# Mutating a minibinder against a Bacteroidota NIPSNAP protein

The starting design was a 65-residue helical minibinder, modelled against a NIPSNAP protein from Bacteroidota, or possibly one domain of it.

Target: MKNIKKGIIEIRTYHLKENSGKLFHKIINEKSIPMHKRWNICVLAYGNSITDQDSYFLVRHYQNIEEKKISQDSFYGSDEWKLGPRESIISFIENSIDIVIPFNKEIKTILINLNIK

Starting binder: MFFDEDLSEEERRLAIYALLLVIYFLGNREEYREFKDSHGISREELVEALRSFGFSDKQIEKILS

Backbone model:
């Protein structure tokens, strides 16, 4: 039996306040991404749009929709989030659009190769 | 629930549109063109998909410029 593991990929897009994209990225990179690692949340790709610094993308992998909800409720509901980066991050966000697609290894490989790290 | 539905060819194309969006914005233009061409996606199809994701016409124009 090959590759039974299933999953979903969440593509979260942010529209940021004018001219805030560089500072937003600094905060995401220095505070949010390390917190994702501590919480064992798989981030496949993140960064500013090449064509618009005030557009931002965060791409994460979850096992399914239910685990995405549980994971995000725990992460964003945590004291670590609320007392840490929350205020600085949400102050820049004007709008967000989330897209959920199925996972497979080809998709994961594409997204990892885009990784800006 | 997205996963509880069998994926038709059309539903799989919507996932491809989402990947095109990410490749265009976080990758490079050659990867974008190669991926788009290999899946036979027209500009018109991508525009309609971006609208369905909730992007405004102004955002789409900026995305595809």

The binder's first helix lay across the target's strands and against one of its helices. Binder Ala15 and Ala18 rested on target Ile101, Leu19 and Val22 met target Leu111, and Phe25 covered target Ser49 and Phe57. Farther along, binder Phe53 and Phe55 reached target Ile99 and Ile97, and Lys62 formed a salt bridge with target Asp52.

All structures and outcomes here were computed, not measured. Every mutation was made in the binder, and each variant was compared with the working design, the best up to that point.

## Leu26Lys

Predicted affinity improved with Leu26Lys, which was carried forward. In helix 1, leucine had touched target Gly47 and Phe57; lysine, whose long stem is hydrophobic, kept Phe57 and reached Ile116. The pose also shifted, giving binder Arg12 a salt bridge with target Glu106, so the benefit may have been partly indirect.

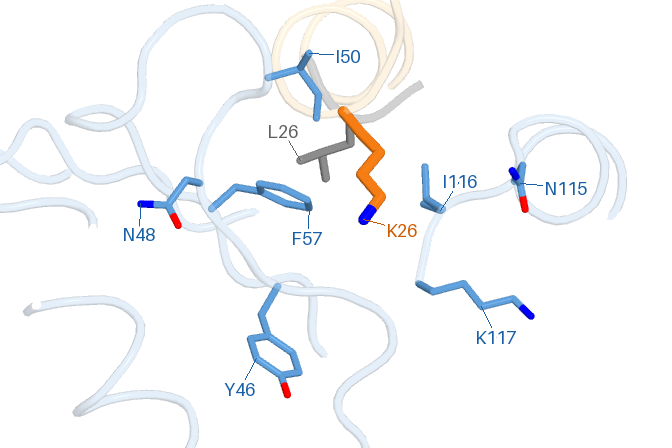
Leu26Lys near target Phe57 and Ile116, with the old side chain gray, the new one orange and target residues blue. Each close-up shows one of several predicted models, with close polar atoms joined by dashes; some don't hold up in repeat predictions, and the text doesn't count them.

## Asn28Thr and Phe53Trp

Together, Asn28Thr and Phe53Trp yielded a tighter predicted binder, and both were kept. Loop position 28 made no lasting target contact either way. In helix 3, tryptophan replaced phenylalanine against target Ile99. Its larger ring plausibly covered that hydrophobic surface better, though neither mutation was tested alone.

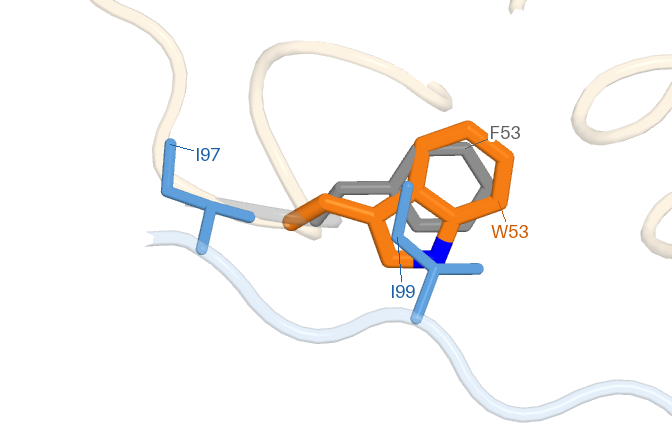
Phe53Trp beside target Ile97 and Ile99.

## Phe25Met, His39Tyr and Gln59Phe

This variant was expected to bind about as well as the working design, which stayed in place. Met25 lost target Ser55 and Tyr56 but retained Thr13, Ser49, Phe57 and a backbone hydrogen bond with Ile50. Tyr39 in helix 2 settled against target Ile110, while Phe59 in helix 4 lost glutamine's faint contacts. Gains and losses may have cancelled.

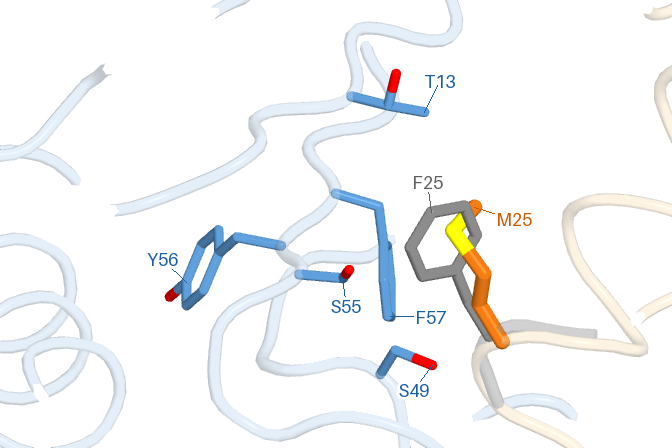
Phe25Met among target Thr13, Ser49, Ser55, Tyr56 and Phe57.

## Gly27Ser

Predicted affinity fell sharply with Gly27Ser, and it was discarded. Glycine, just after helix 1, had grazed target Ile50; serine also brushed Leu114. Elsewhere, binder Leu7 lost target Asn104 and Val22 lost target Ile116. These modest changes hardly explained the drop; the loop may have needed a backbone shape that glycine adopts most easily.

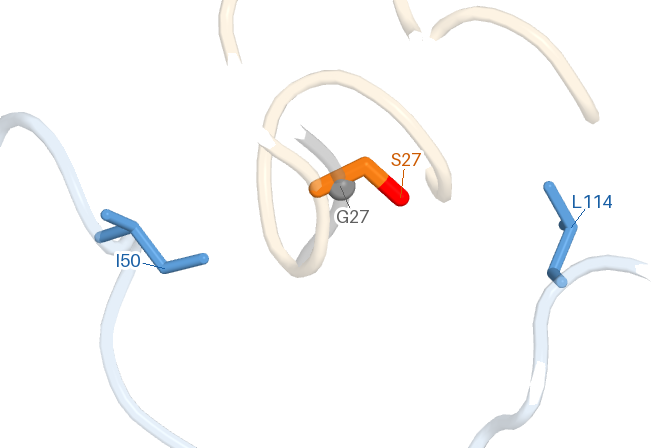
Gly27Ser near target Ile50 and Leu114.

## Gly27Phe and Gly54Leu

Applying Gly27Phe and Gly54Leu yielded a far looser predicted binder, which was dropped. These loop glycines had lain close to target Ile50 and Ile97, respectively. The variant could not be placed reliably, leaving no new contacts to interpret. Bulky side chains may have strained either loop.

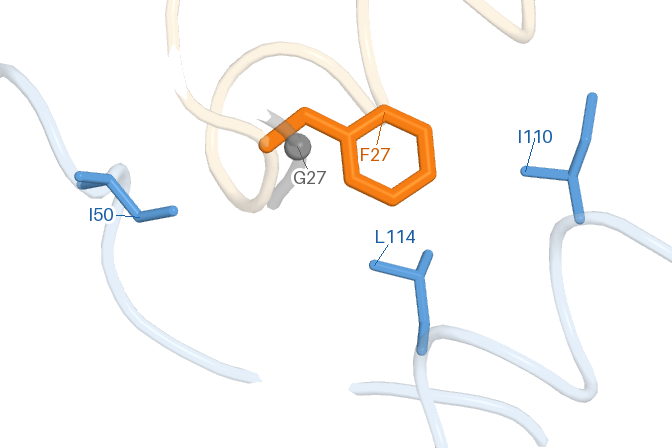
Gly27Phe with target Ile50, Ile110 and Leu114.

## Leu14Lys and Phe25Met

The variant with Leu14Lys and Phe25Met was predicted to bind much as before and was not adopted. In helix 1, Lys14 skimmed target Ile99, Val100 and Ile101, where leucine had skimmed only Ile101. Met25 held target Ser49, Phe57 and the Ile50 backbone bond but lost its other partners. The binder's Arg12 salt bridge also disappeared, without evident net cost.

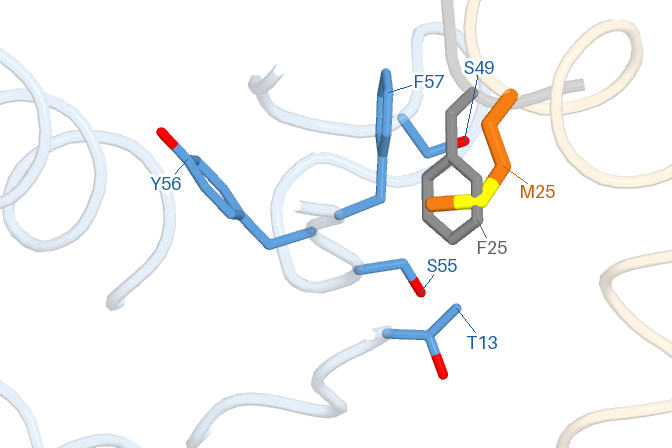
Phe25Met with target Thr13, Ser49 and Phe57.

## Leu21Met

Computed affinity worsened with Leu21Met, so leucine stayed. This helix 1 residue had only lightly touched target Thr13 and Ile99, whereas methionine pressed against Ile99. Closer contact therefore did not mean a better design, and the contacts left the loss unexplained.

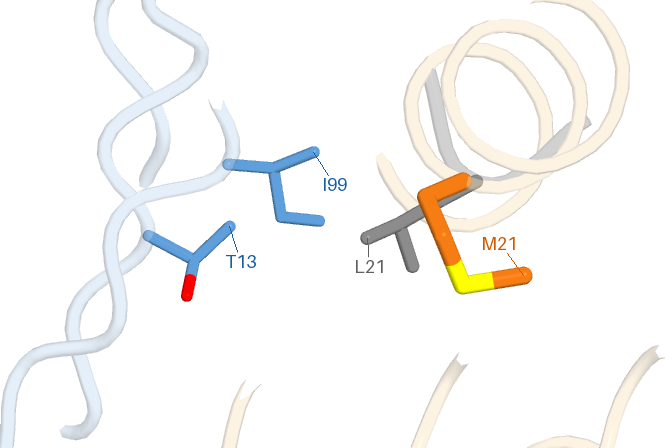
Leu21Met beside target Thr13 and Ile99.

## Phe3Leu, Leu14Lys and Phe55Tyr

Phe3Leu, Leu14Lys and Phe55Tyr yielded a tighter predicted binder, which became the working design. Loop residue Tyr55 kept phenylalanine's contacts with target Ile97 and Ile99 and added packing and a hydrogen bond with Thr13. Lys14 now lay against target Ile101 and hydrogen-bonded to the Val100 backbone. Leu3, near the N-terminus, merely brushed target Lys6.

Both new hydrogen bonds paired a polar tip with neighbouring hydrophobic contact, a plausible source of the gain, but no single mutation could be credited.

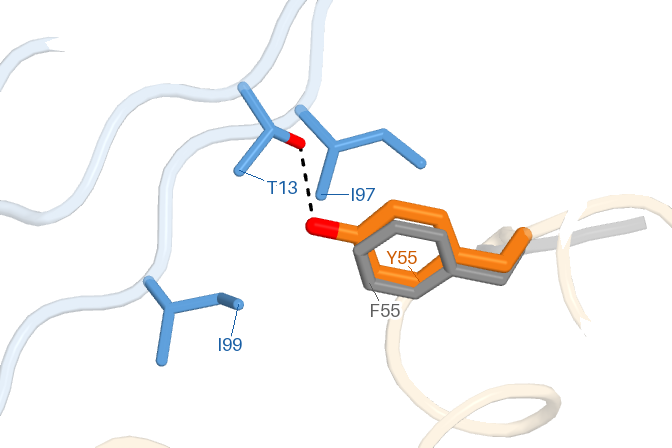
Phe55Tyr with target Thr13, Ile97 and Ile99.

## Leu7Trp

Leu7Trp was expected to leave binding about equal and was not kept. The larger loop residue extended from target Pro102 to Asn104 and Ile107, and binder Phe2 gained contacts nearby. However, binder Arg12 lost its salt bridge and Leu19 lost target Ile110 and Leu111, suggesting an even trade.

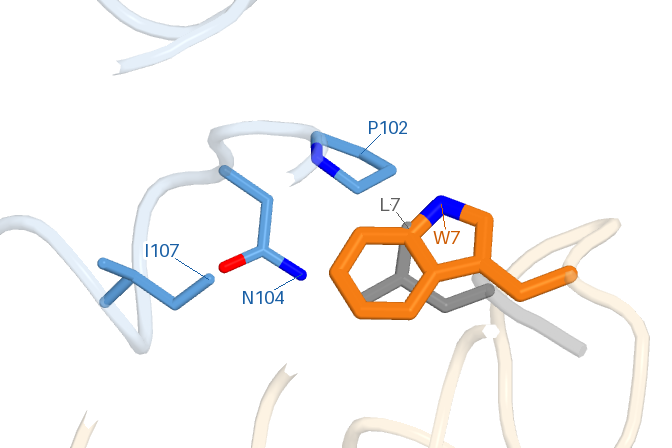
Leu7Trp beside target Pro102, Asn104 and Ile107.

## Lys62Asn

Predicted affinity held steady with Lys62Asn, and the working design kept lysine. The shorter, neutral asparagine in helix 4 gave up the salt bridge and only grazed target Asp52. That charge pair apparently contributed little, as is common where water competes for both partners.

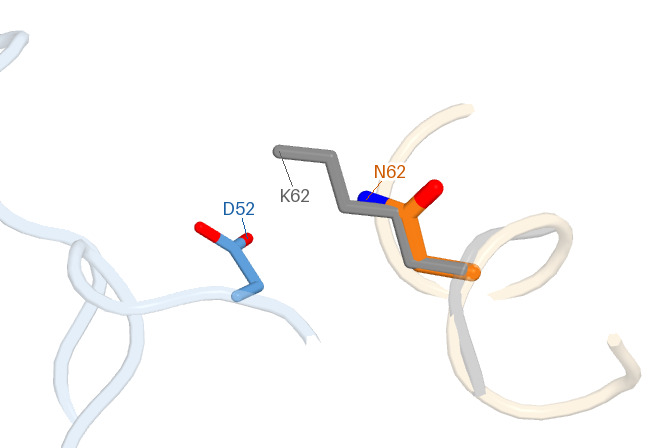
Lys62Asn near target Asp52.

## Leu7Met, Phe25Val and Lys62Ile

These mutations yielded a much looser predicted binder and were discarded. Met7 still touched target Pro102, and Ile62 touched target Asp52 without a salt bridge. Val25 retained only target Phe57, losing even the Ile50 backbone bond, and binder Lys26 lost Phe57. New hydrogen bonds from binder Tyr24 to target Ser49 and Thr51 did not compensate. Short, branched valine was the likeliest cause, although it was not isolated.

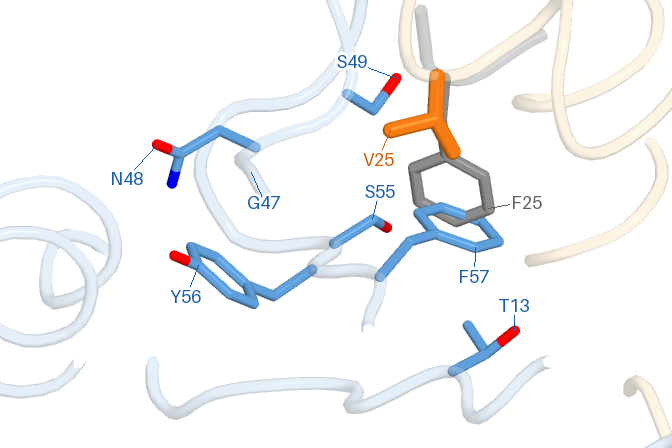
Phe25Val among target Thr13, Ser49, Ser55, Tyr56 and Phe57.

## Arg12Lys, Ile16Thr and Ala18Arg

This helix 1 variant was predicted to be far less able to bind and was set aside. Previously, Arg12 had paired with target Glu106, Ile16 had grazed target Ile110, and Ala18 had sat against target Ile101. No dependable placement emerged afterwards. A long, charged arginine may not have fitted in alanine's hydrophobic niche, but the other mutations could also have contributed.

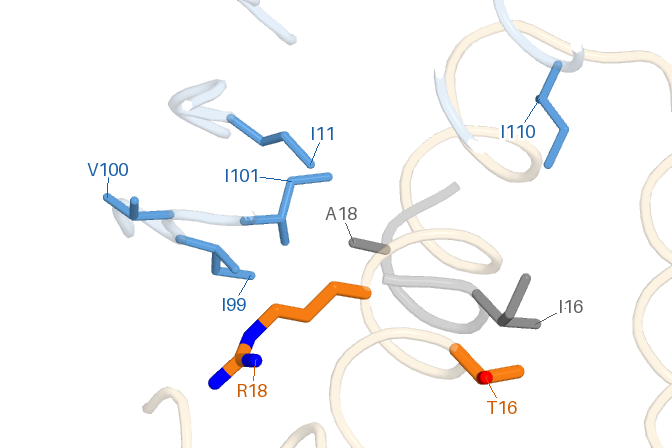
Ala18Arg and Ile16Thr with target Ile11, Ile99, Ile101 and Ile110.

## Ala15Ile and Val22Thr

Modelled affinity declined with Ala15Ile and Val22Thr, and neither was retained. Ile15 kept target Ile101 but exchanged Ile107 for Pro102, while Thr22 exchanged target Ile11 for Leu111. Binder Leu19 lost target Ile101 and Leu111, and the Arg12 salt bridge broke. Extra bulk at 15, or a hydroxyl among hydrophobic residues at 22, may have unseated helix 1.

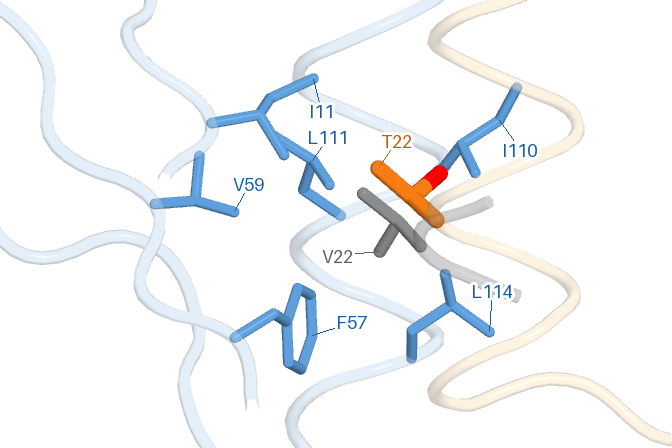
Val22Thr among target Ile11, Phe57, Val59 and Leu111.

## Phe2Tyr and Tyr55Met

Phe2Tyr and Tyr55Met yielded a looser predicted binder, which was dropped. Position 2 lost only a glancing contact with target Lys6. Met55 kept target Ile97 but gave up Ile99 and Thr13, including the hydrogen bond. Removing tyrosine's ring and hydroxyl seemed the more probable cause.

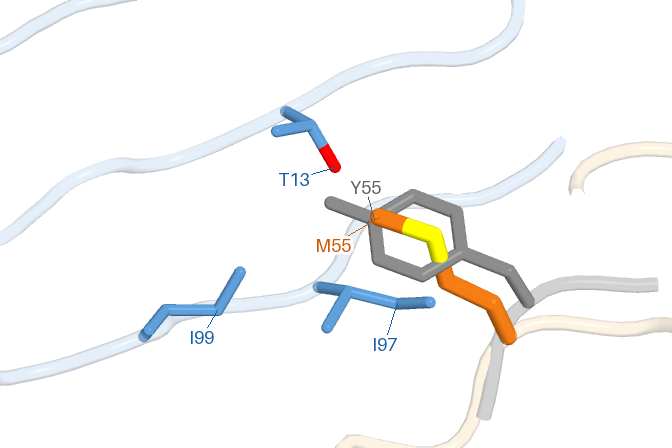
Tyr55Met beside target Thr13, Ile97 and Ile99.

## Leu7Ile, Phe25Met and Lys62Ala

The variant was expected to bind about equally well and was not carried forward. Ile7 kept target Pro102, Ala62 let go of target Asp52, and Met25 again preserved target Ser49, Phe57 and the Ile50 backbone bond. Binder Tyr24 moved from target Ser49 to a hydrogen bond with Thr51, perhaps offsetting packing lost by binder Tyr55.

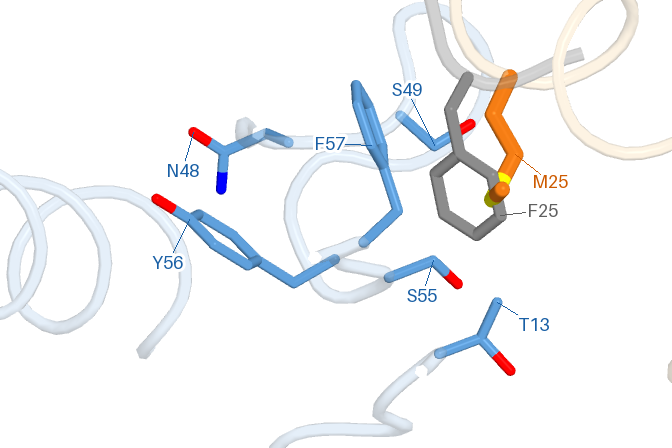
Phe25Met near target Thr13, Ser49 and Phe57.

## Leu7Tyr, Arg12Phe and Leu19Met

Predicted affinity was maintained with these mutations, so the working design stood. Tyr7 kept target Pro102 and hydrogen-bonded to Asn104. Phe12 leaned on target Glu106 in place of the salt bridge. Met19 lost target Ile101 but retained Ile107, Ile110 and Leu111, suggesting that another flexible hydrophobic side chain could serve there.

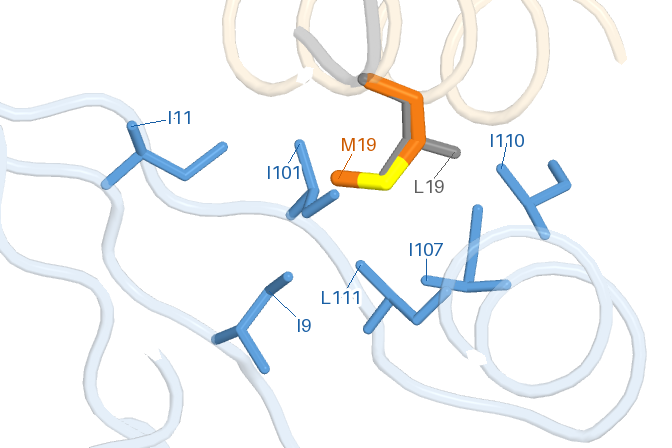
Leu19Met among target Ile101, Ile107, Ile110 and Leu111.

## Leu21Ile, Gly54Pro and Lys62Pro

This combination yielded a far looser predicted binder and was discarded. Ile21 and Pro54 kept their predecessors' faint contacts, while Pro62 lost target Asp52. Binder Lys14 also lost its hydrogen bond to target Val100. Since losing Asp52 had been tolerated before, backbone strain seemed a likelier explanation: proline restricts loops and disrupts helices.

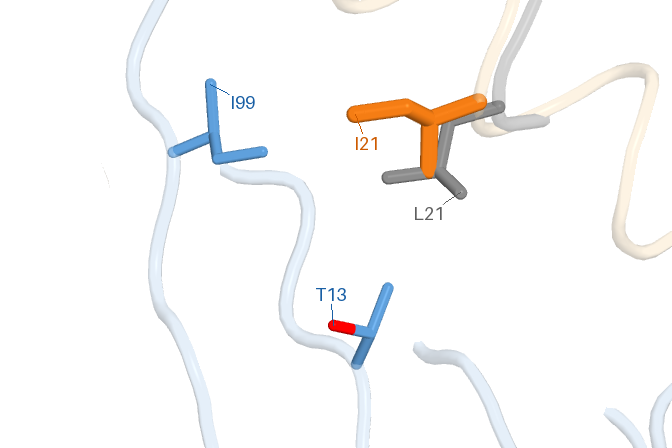
Leu21Ile beside target Thr13 and Ile99.

## The final design

The best design carried Phe3Leu, Leu14Lys, Leu26Lys, Asn28Thr, Phe53Trp and Phe55Tyr. It was predicted to bind far better than the start, with a confidently modelled interface.

Final binder: MFLDEDLSEEERRKAIYALLLVIYFKGTREEYREFKDSHGISREELVEALRSWGYSDKQIEKILS

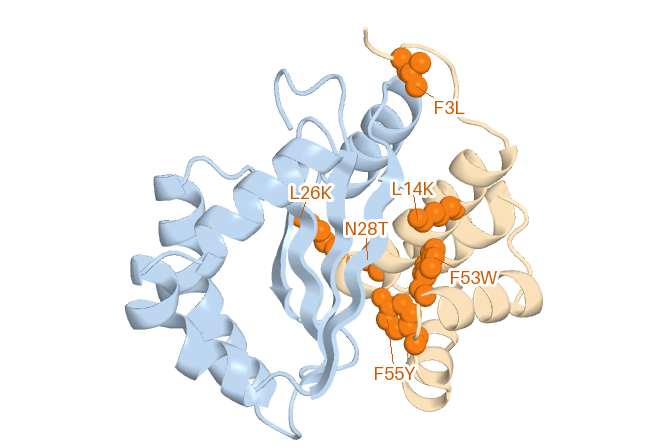
The final complex, with the target pale blue, the binder pale orange and side chains that differ from the start as orange spheres.

## What this target wants from a binder

The predictions favored a closely fitted, hydrophobic face on binder helix 1: alanines at 15 and 18 against target Ile101, leucine or methionine at 19 against the target helix, leucine at 21, and valine at 22 against target Ile11. Binder position 25 suited phenylalanine or methionine, which reached target Ser49 and Phe57 while preserving the backbone bond with Ile50.

Around that core, they favored binder Lys26 against target Phe57 and, as parts of combined changes, Trp53 over target Ile99, Tyr55 bonding to target Thr13, and Lys14 bonding to the target Val100 backbone. Binder position 7 was permissive, and the salt bridges from Arg12 and Lys62 appeared dispensable.

They argued against replacing binder Gly27 or putting methionine at 21. With less certainty, because the mutations came in groups, they also disfavored replacing Gly54, enlarging the alanines, making 22 polar, shortening 25, removing the ring at 55 and placing proline in helix 4.